# Fitting a minibinder to a CinA domain

How does a small protein cover a greasy surface while accommodating the charges around it? This site on the CinA C-terminal domain-containing protein of *Porphyromonas macacae* poses that problem, with methionines, leucines and isoleucines lying beside arginines and a glutamate.

The target sequence: MKYGLKIGTAESCTGGMIGNMLASIAGASRYYAGSIVSYSEDVKQSILGVHEDTLARYTAVSSQVAEEMAKGVFKLLRTDVAISTTGYAGPSGGTEVNPVGTVYSTIGLNGKLYTYRLSFTGSRQHIIEETTIFILRKIIEIIRNQLKQSAQ

The starting binder, 67 residues long: MKYLDFDDDFDREDLALIVIFELYLNGDDDDDDELEELYENFKAYFKERRGRDFVFDEDDGRFYLID

Structure prediction before any mutation:
């Protein structure tokens, strides 16, 4: 017996909010495999398999780390869809290149990765909220576009 | 009939529900009774939250608001 598509997340700055939303919906247990909240660089490396050289070269807040985090989700949770988030929700932190409000996110579907650099302003909670909303919308768009084309 | 658009009034809970439904619709799930139950639960949940209803048109793959 086959089941529908499975989804999992690797979250840093969003603190598990995306996973929380997916888990709070009746029936989600059929399709939500779980989340890894990799708030530290050590958890990104030791659990998700993010390469030490990638972290050293690009830092944790980068498209490269977001992509490796999403690949870690596919490997560990064996899902069809993977989501990653890494960024600076603030109010402190950030760098000149990636100021507070910068979030990198990767959405993976059927081996294809879609990576986004997001930039929001406002409170820490607002940045996390806007990130979550963007990702949920983008997943819907990606699923509708990619899978409907495959079915035809 | 008005096409249901993501740019308007959906909050994150609405969007999460739509994500779950899309994952279910696009899987190889043979259990039509479970699909129907999930769809009816989604409609009930959306009506409670938004006071609106919708239908899913299988021919064009879209949700339409209904009054």
């Amino acid at each position: 017996m086959k089941y529908g598509l499975k989804i999992g997340t690797a979250e840093s700055c969003t603190g598990g909010m995306i996973g929380n939303m997916l888990a709070s919906i009746a029936g989600a247990s059929r399709y939500y495999a779980g989340s890894i909240v990799s708030y530290s660089e050590d958890v990104k490396q030791s659990i998700l398999g993010v390469h030490e050289d990638t972290l050293a070269r690009y830092t944790a807040v980068s498209s490269q780390v977001a992509e490796e985090m999403a690949k870690g989700v596919f490997k560990l949770l064996r899902t069809d869809v993977a989501i990653s988030t890494t960024g600076y929700a603030g109010p402190s932190g950030g760098t000149e290149v990636n100021p507070v409000g910068t979030v990198y996110s990767t959405i993976g579907l059927n081996g294809k990765l879609y990576t986004y650099r997001l930039s929001f302003t406002g409170s820490r909670q607002h940045i996390i909220e806007e990130t979550t909303i963007f990702i949920l919308r983008k997943i819907i768009e990606i699923i509708r576009n990619q899978l409907k084309q495959s079915a035809q | 009939m008005k096409y249901l658009d993501f740019d308007d009034d959906f909050d994150r809970e609405d969007l999460a529900l739509i994500v779950i439904f899309e994952l279910y619709l696009n899987g190889d799930d043979d259990d039509d009774d479970e699909l129907e139950e999930l769809y009816e639960n989604f409609k009930a949940y959306f009506k409670e939250r938004r006071g609106r209803d919708f239908v899913f048109d299988e021919d064009d793959g879209r949700f339409y608001l209904i009054d």

All structures and outcomes here are computed, not measured. Each candidate carries mutations made to the incumbent, the best binder so far.

## Methionine in place of Leu17, histidine in place of Leu23

Can the binder's first helix trade two leucines? Leu17 touches target Ile25, while Leu23 meets target Leu5, Ile7 and Ile143.

The calculation disfavors the pair and yields no reliable pose. Polar histidine may suit that oily patch poorly, though neither mutation is tested alone.

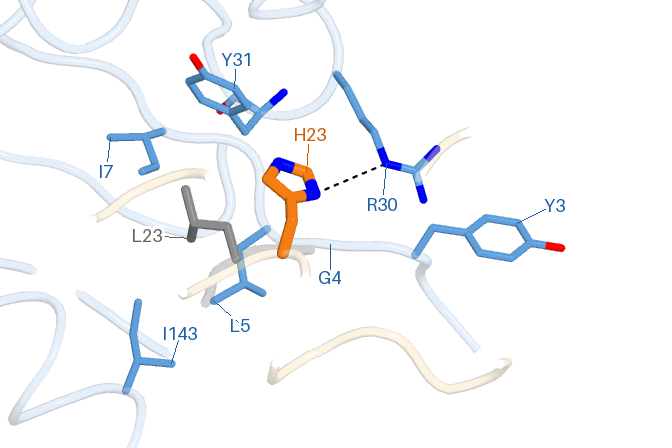
Histidine in place of Leu23 near target Leu5, Ile7 and Ile143, with the old side chain gray, the new orange and the target blue. Each close-up shows one of several predicted models, with close polar atoms joined by dashes; the discussion ignores those that don't recur across predictions.

## Methionine in place of Arg12

What about first-helix Arg12, which lies against target Met21 and Thr132 and forms a salt bridge with Glu129?

The calculation is indifferent, so arginine stays. Methionine adds target Met17 and Ile133, perhaps making up in packing for the lost bridge.

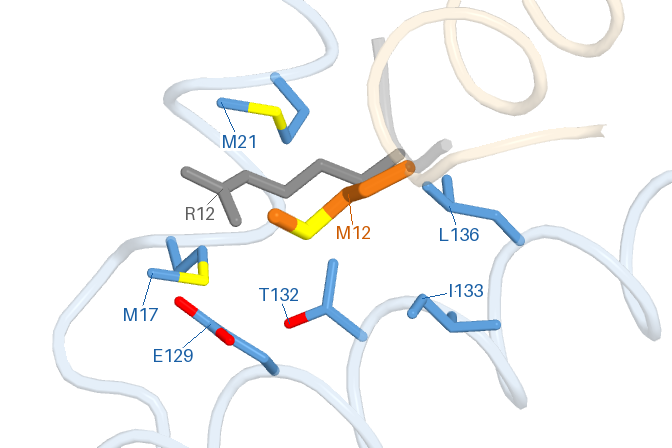
Methionine in place of Arg12, near target Met17, Met21 and Glu129.

## Methionine in place of Phe6, isoleucine in place of Phe10

Does the opening loop need its aromatic rings? Phe6 rests on target Ile140 and Arg144, and Phe10 grazes target Arg137.

The candidate roughly ties and is set aside. Its pose is too uncertain to explain why.

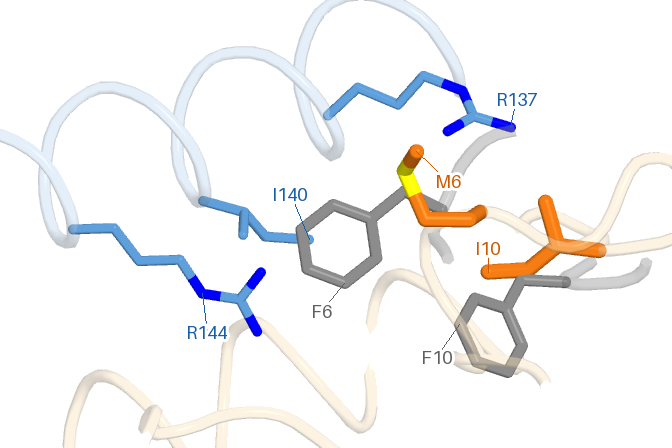
Methionine and isoleucine in place of Phe6 and Phe10, near target Arg137, Ile140 and Arg144.

## Alanine in place of Arg12

What if Arg12, the partner of target Glu129, shrinks to a methyl group?

This is favored and becomes the incumbent. Alanine touches only target Met21, while binder Asp7 gains a backbone hydrogen bond to target Arg137. The salt bridge seems dispensable, but the contacts do not clearly explain why alanine outdoes methionine.

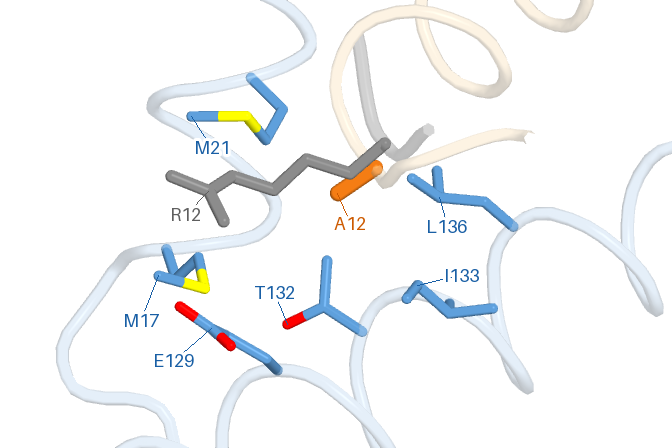
Alanine in place of Arg12, near target Met21 and Glu129.

## Asparagine in place of Asp8, lysine in place of Glu22

Can the binder give up two acids? Loop residue Asp8 skims target Arg137, and first-helix Glu22 touches target Ile143 and pairs with Arg144.

The calculation strongly disfavors this, with no dependable pose. Lysine facing a positive arginine is a plausible cause, although asparagine may contribute.

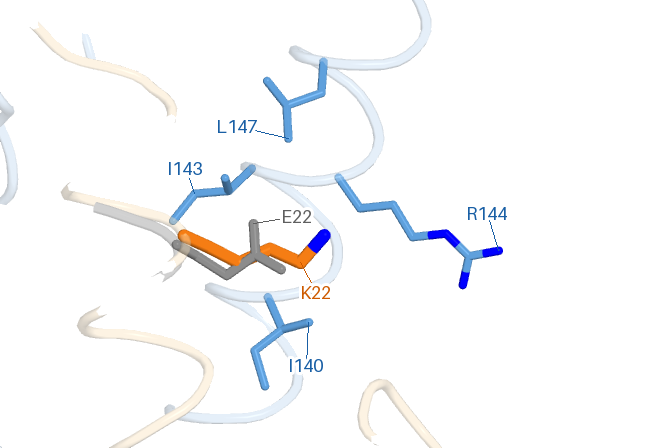
Lysine in place of Glu22, near target Ile143 and Arg144.

## Arginine in place of Asp28

What does charge reversal do at loop residue Asp28, which lies against target Lys2 and shares a backbone hydrogen bond with it?

It is disfavored. The placement is uncertain, but arginine could be repelled by the lysine.

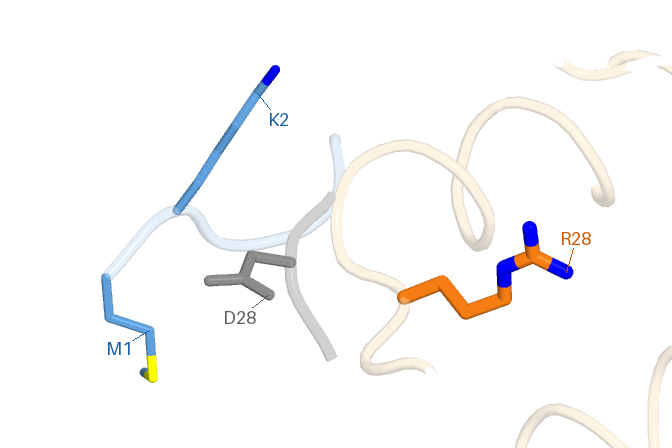
Arginine in place of Asp28, overlaid on the earlier pose beside target Met1 and Lys2.

## Glycine in place of Ala16, aspartate in place of Phe42

How much rests on first-helix Ala16, which meets target Met21 and Leu22, and second-helix Phe42, which has no steady target contact?

The pair is heavily disfavored and cannot be placed reliably. Glycine may loosen the helix, and aspartate may upset the binder's own packing.

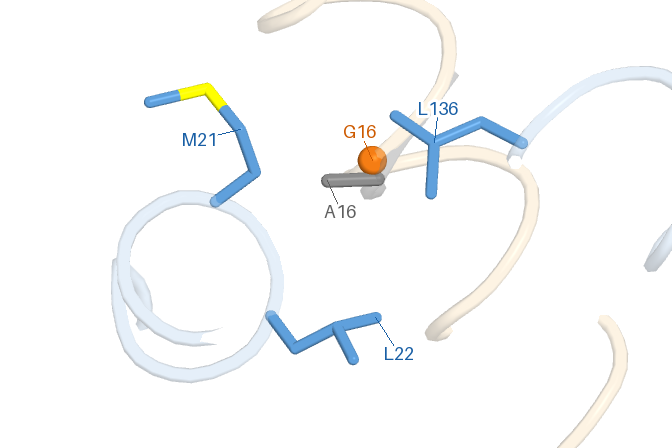
Glycine in place of Ala16, near target Met21, Leu22 and Leu136.

## Tyrosine in place of Asp8, arginine in place of Tyr45, isoleucine in place of Arg62

What happens at the rim? Asp8 grazes target Arg137, second-helix Tyr45 brushes target Ile25, and second-strand Arg62 sits near the like charge of target Lys148.

The result is about level, and the incumbent stays. Tyr8 and Arg45 only skim the target and Ile62 makes no lasting contact, which may be why little changes.

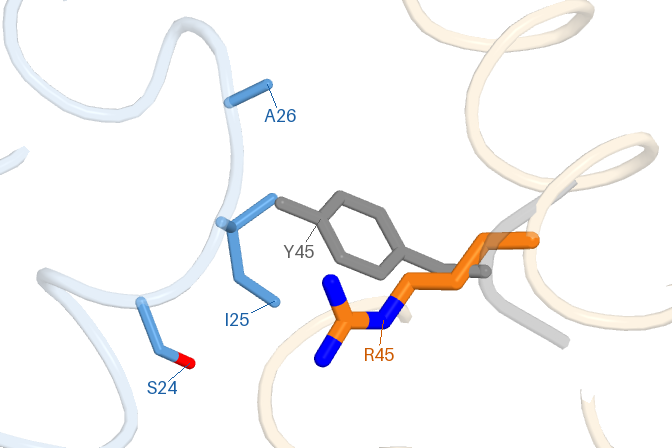
Arginine in place of Tyr45, near target Ser24 and Ile25.

## Aspartate in place of Gly27

Is there room for a side chain on the binder's Gly27, in a loop that brushes target Lys2, Tyr3 and Gly4?

The calculation favors aspartate, and it is kept. It touches target Gly4, forms a salt bridge with Arg30 and hydrogen-bonds to Tyr31. These complementary partners probably account for the gain.

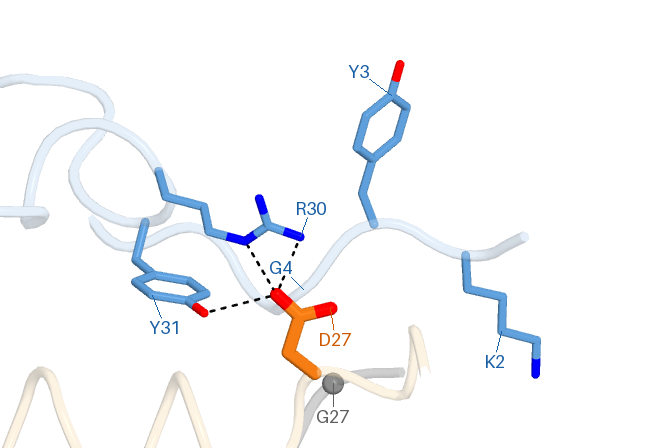
Aspartate in place of binder Gly27, near target Gly4, Arg30 and Tyr31.

## Methionine in place of Ala12, glycine in place of Asp29

Ala12 touches target Met21, and loop residue Asp29 barely reaches target Arg30. What if one grows and the other shrinks?

The pair is favored and carried forward. Met12 spreads across target Met17, Met21, Glu129, Thr132 and Ile133, and binder Asp31 gains a salt bridge to target Arg30. Methionine only tied with arginine earlier, so the loop change may matter too.

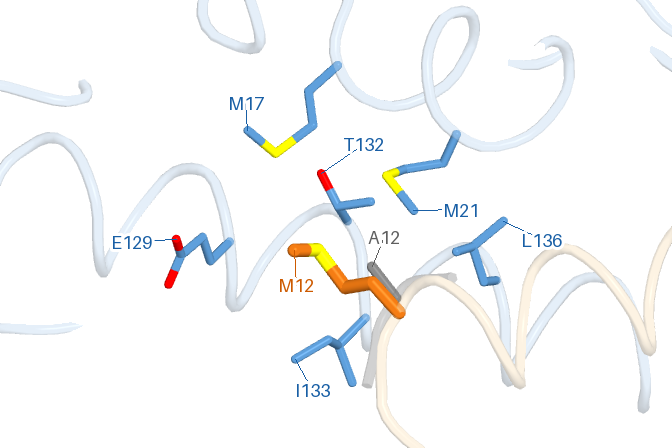
Methionine in place of Ala12, near target Met17, Met21 and Ile133.

## Tyrosine in place of Leu17, methionine in place of Arg62

How does the binder fare without Leu17, which leans on target Ile25, and Arg62, now lacking a steady partner?

Favored by the calculation, this candidate takes over. Tyr17 still meets target Ile25, and Met62 grazes target Arg144. The benefit may be indirect, as binder Phe6 and Tyr24 gain hydrogen bonds to target Arg137 and Gly27, respectively.

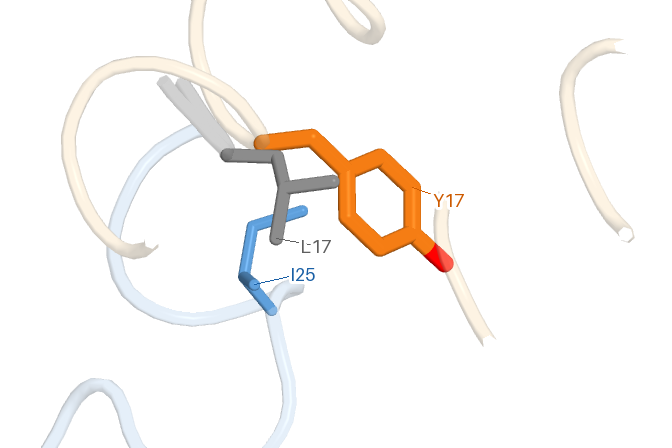
Tyrosine in place of Leu17, beside target Ile25.

## Lysine in place of Glu13, threonine in place of Val19, histidine in place of Arg50

In the first helix, Glu13 skims target Ile25 and Val19 contacts target Leu22, Ile139 and Ile140. Second-helix Arg50 has no steady target partner. What does changing all three do?

The trio is favored and retained. Lys13 settles against target Ile25, possibly helping through its long hydrocarbon stem, while Thr19 keeps only target Leu22. No single mutation can take the credit.

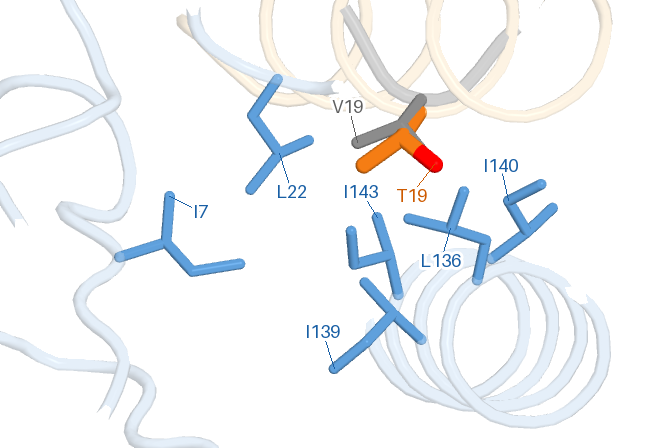
Threonine in place of Val19, near target Leu22, Ile139 and Ile140.

## Isoleucine in place of Met12, leucine in place of Tyr17, alanine in place of Gly29

Will other nonpolar residues serve? Met12 spans the patch around target Met21, Tyr17 meets target Ile25, and Gly29 brushes target Arg30.

The calculation disfavors them by a wide margin. Ile12 misses target Met17 and Thr132, Leu17 keeps target Ile25, and Ala29 loses touch. Branched isoleucine may lack the necessary reach, but polar links to target Arg137 and Arg144 also vanish.

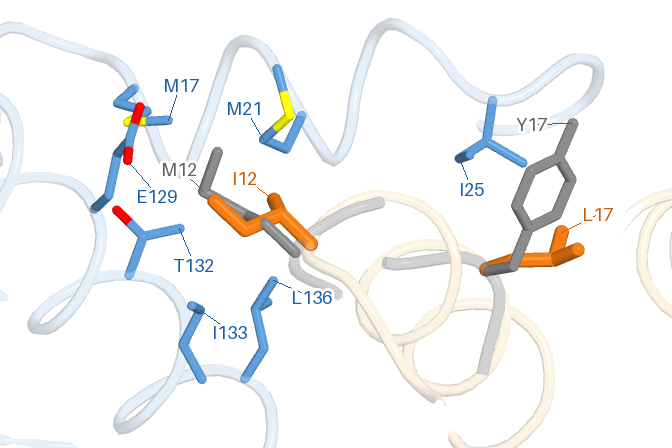
Isoleucine and leucine in place of Met12 and Tyr17, near target Met21, Ile25 and Ile133.

## Methionine in place of Ile18, valine in place of Leu23, phenylalanine in place of Tyr24

Can the first helix be repacked? Ile18 touches target Ile140, Leu23 meets target Leu5, Tyr31 and Ile143, and Tyr24 hydrogen-bonds to the backbone of target Gly27.

This is strongly disfavored. Met18 keeps its partner, but Val23 trades target Tyr31 and Ile143 for Ile7, and Phe24, lacking a hydroxyl, loses the hydrogen bond. Either loss could matter.

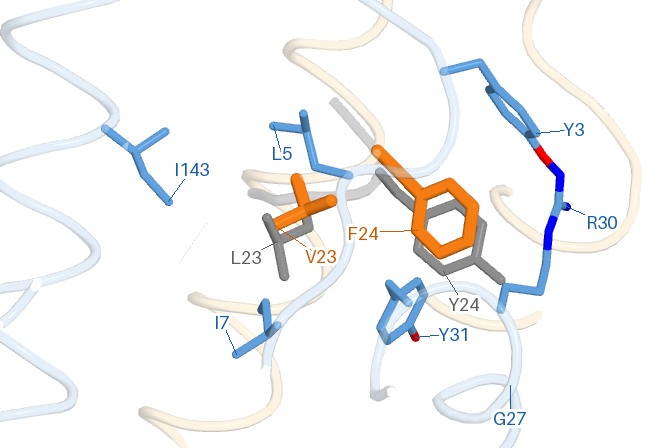
Valine and phenylalanine in place of Leu23 and Tyr24, near target Leu5, Gly27 and Tyr31.

## Tyrosine in place of Ile18, valine in place of Leu23, tyrosine in place of Asp31

What if Ile18 and Leu23, resting on target Ile140 and Ile143, change along with Asp31, a loop partner of target Arg30?

The calculation sharply disfavors the combination. Tyr18 gains a hydrogen bond to target Arg144, but Val23 holds only target Leu5, and the loop's salt bridges to target Arg30 disappear. Valine appears in both of these setbacks, making it a suspect without isolating it.

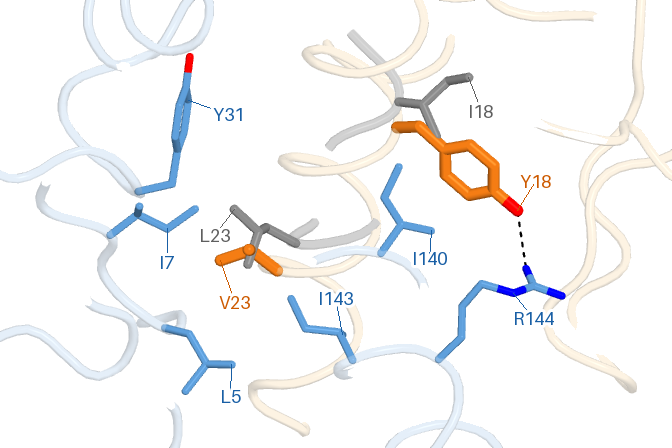
Valine and tyrosine in place of Leu23 and Ile18, near target Leu5, Ile140 and Arg144.

## Glutamine in place of Asn41, phenylalanine in place of Gly61

Second-helix Asn41 grazes target Ala26, and the backbone of second-strand Gly61 hydrogen-bonds to target Arg144. Do larger residues fit?

They are heavily disfavored. Gln41 makes the same light contact, while Phe61 loses the hydrogen bond, perhaps because it requires a backbone shape that glycine adopts more easily.

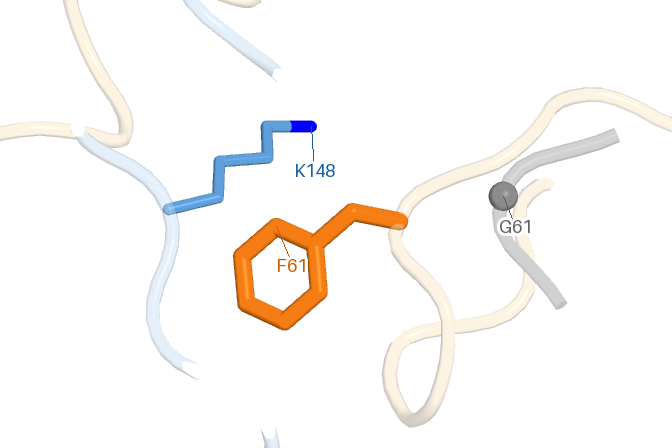
Phenylalanine in place of Gly61, near target Lys148.

## What this target wants

The best design is the candidate that introduces Lys13, Thr19 and His50. It also carries Met12, Tyr17, Asp27, Gly29 and Met62, and is strongly favored over the start, with a confidently predicted interface.

Its sequence: MKYLDFDDDFDMKDLAYITIFELYLNDDGDDDDELEELYENFKAYFKERHGRDFVFDEDDGMFYLID

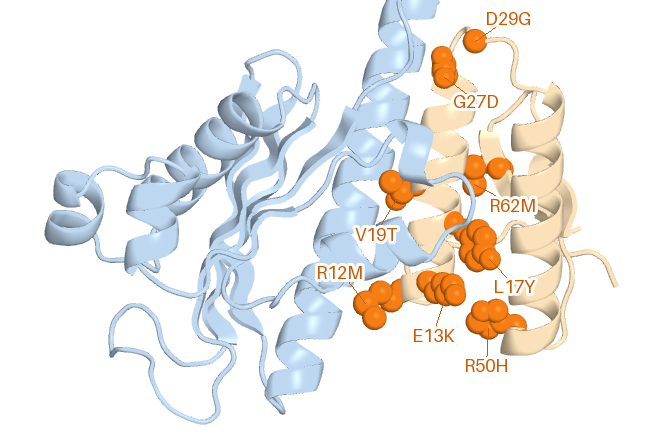
The final complex, with the target pale blue, the binder pale orange and mutated side chains as orange spheres.

The predictions favor a helix that lays nonpolar side chains along the target's oily surface: Leu15 and Ile18 against target Leu136 and Ile140, small Ala16 against target Met21, and Leu23 reaching target Leu5 and Ile143. Position 12 accepts alanine or methionine and needs no charge.

Around that core, they favor acids facing the target's arginines: Asp7 at Arg137, Glu22 at Arg144, and Asp27 and Asp31 at Arg30. Of these, Asp27 has the clearest support. The binder's Tyr24 hydroxyl and Gly61 backbone add hydrogen bonds.

They argue against positive charge at binder positions 22 and 28, glycine at 16, valine at 23 and bulk at 61. Except at position 28, those warnings come from combined mutations and remain tentative.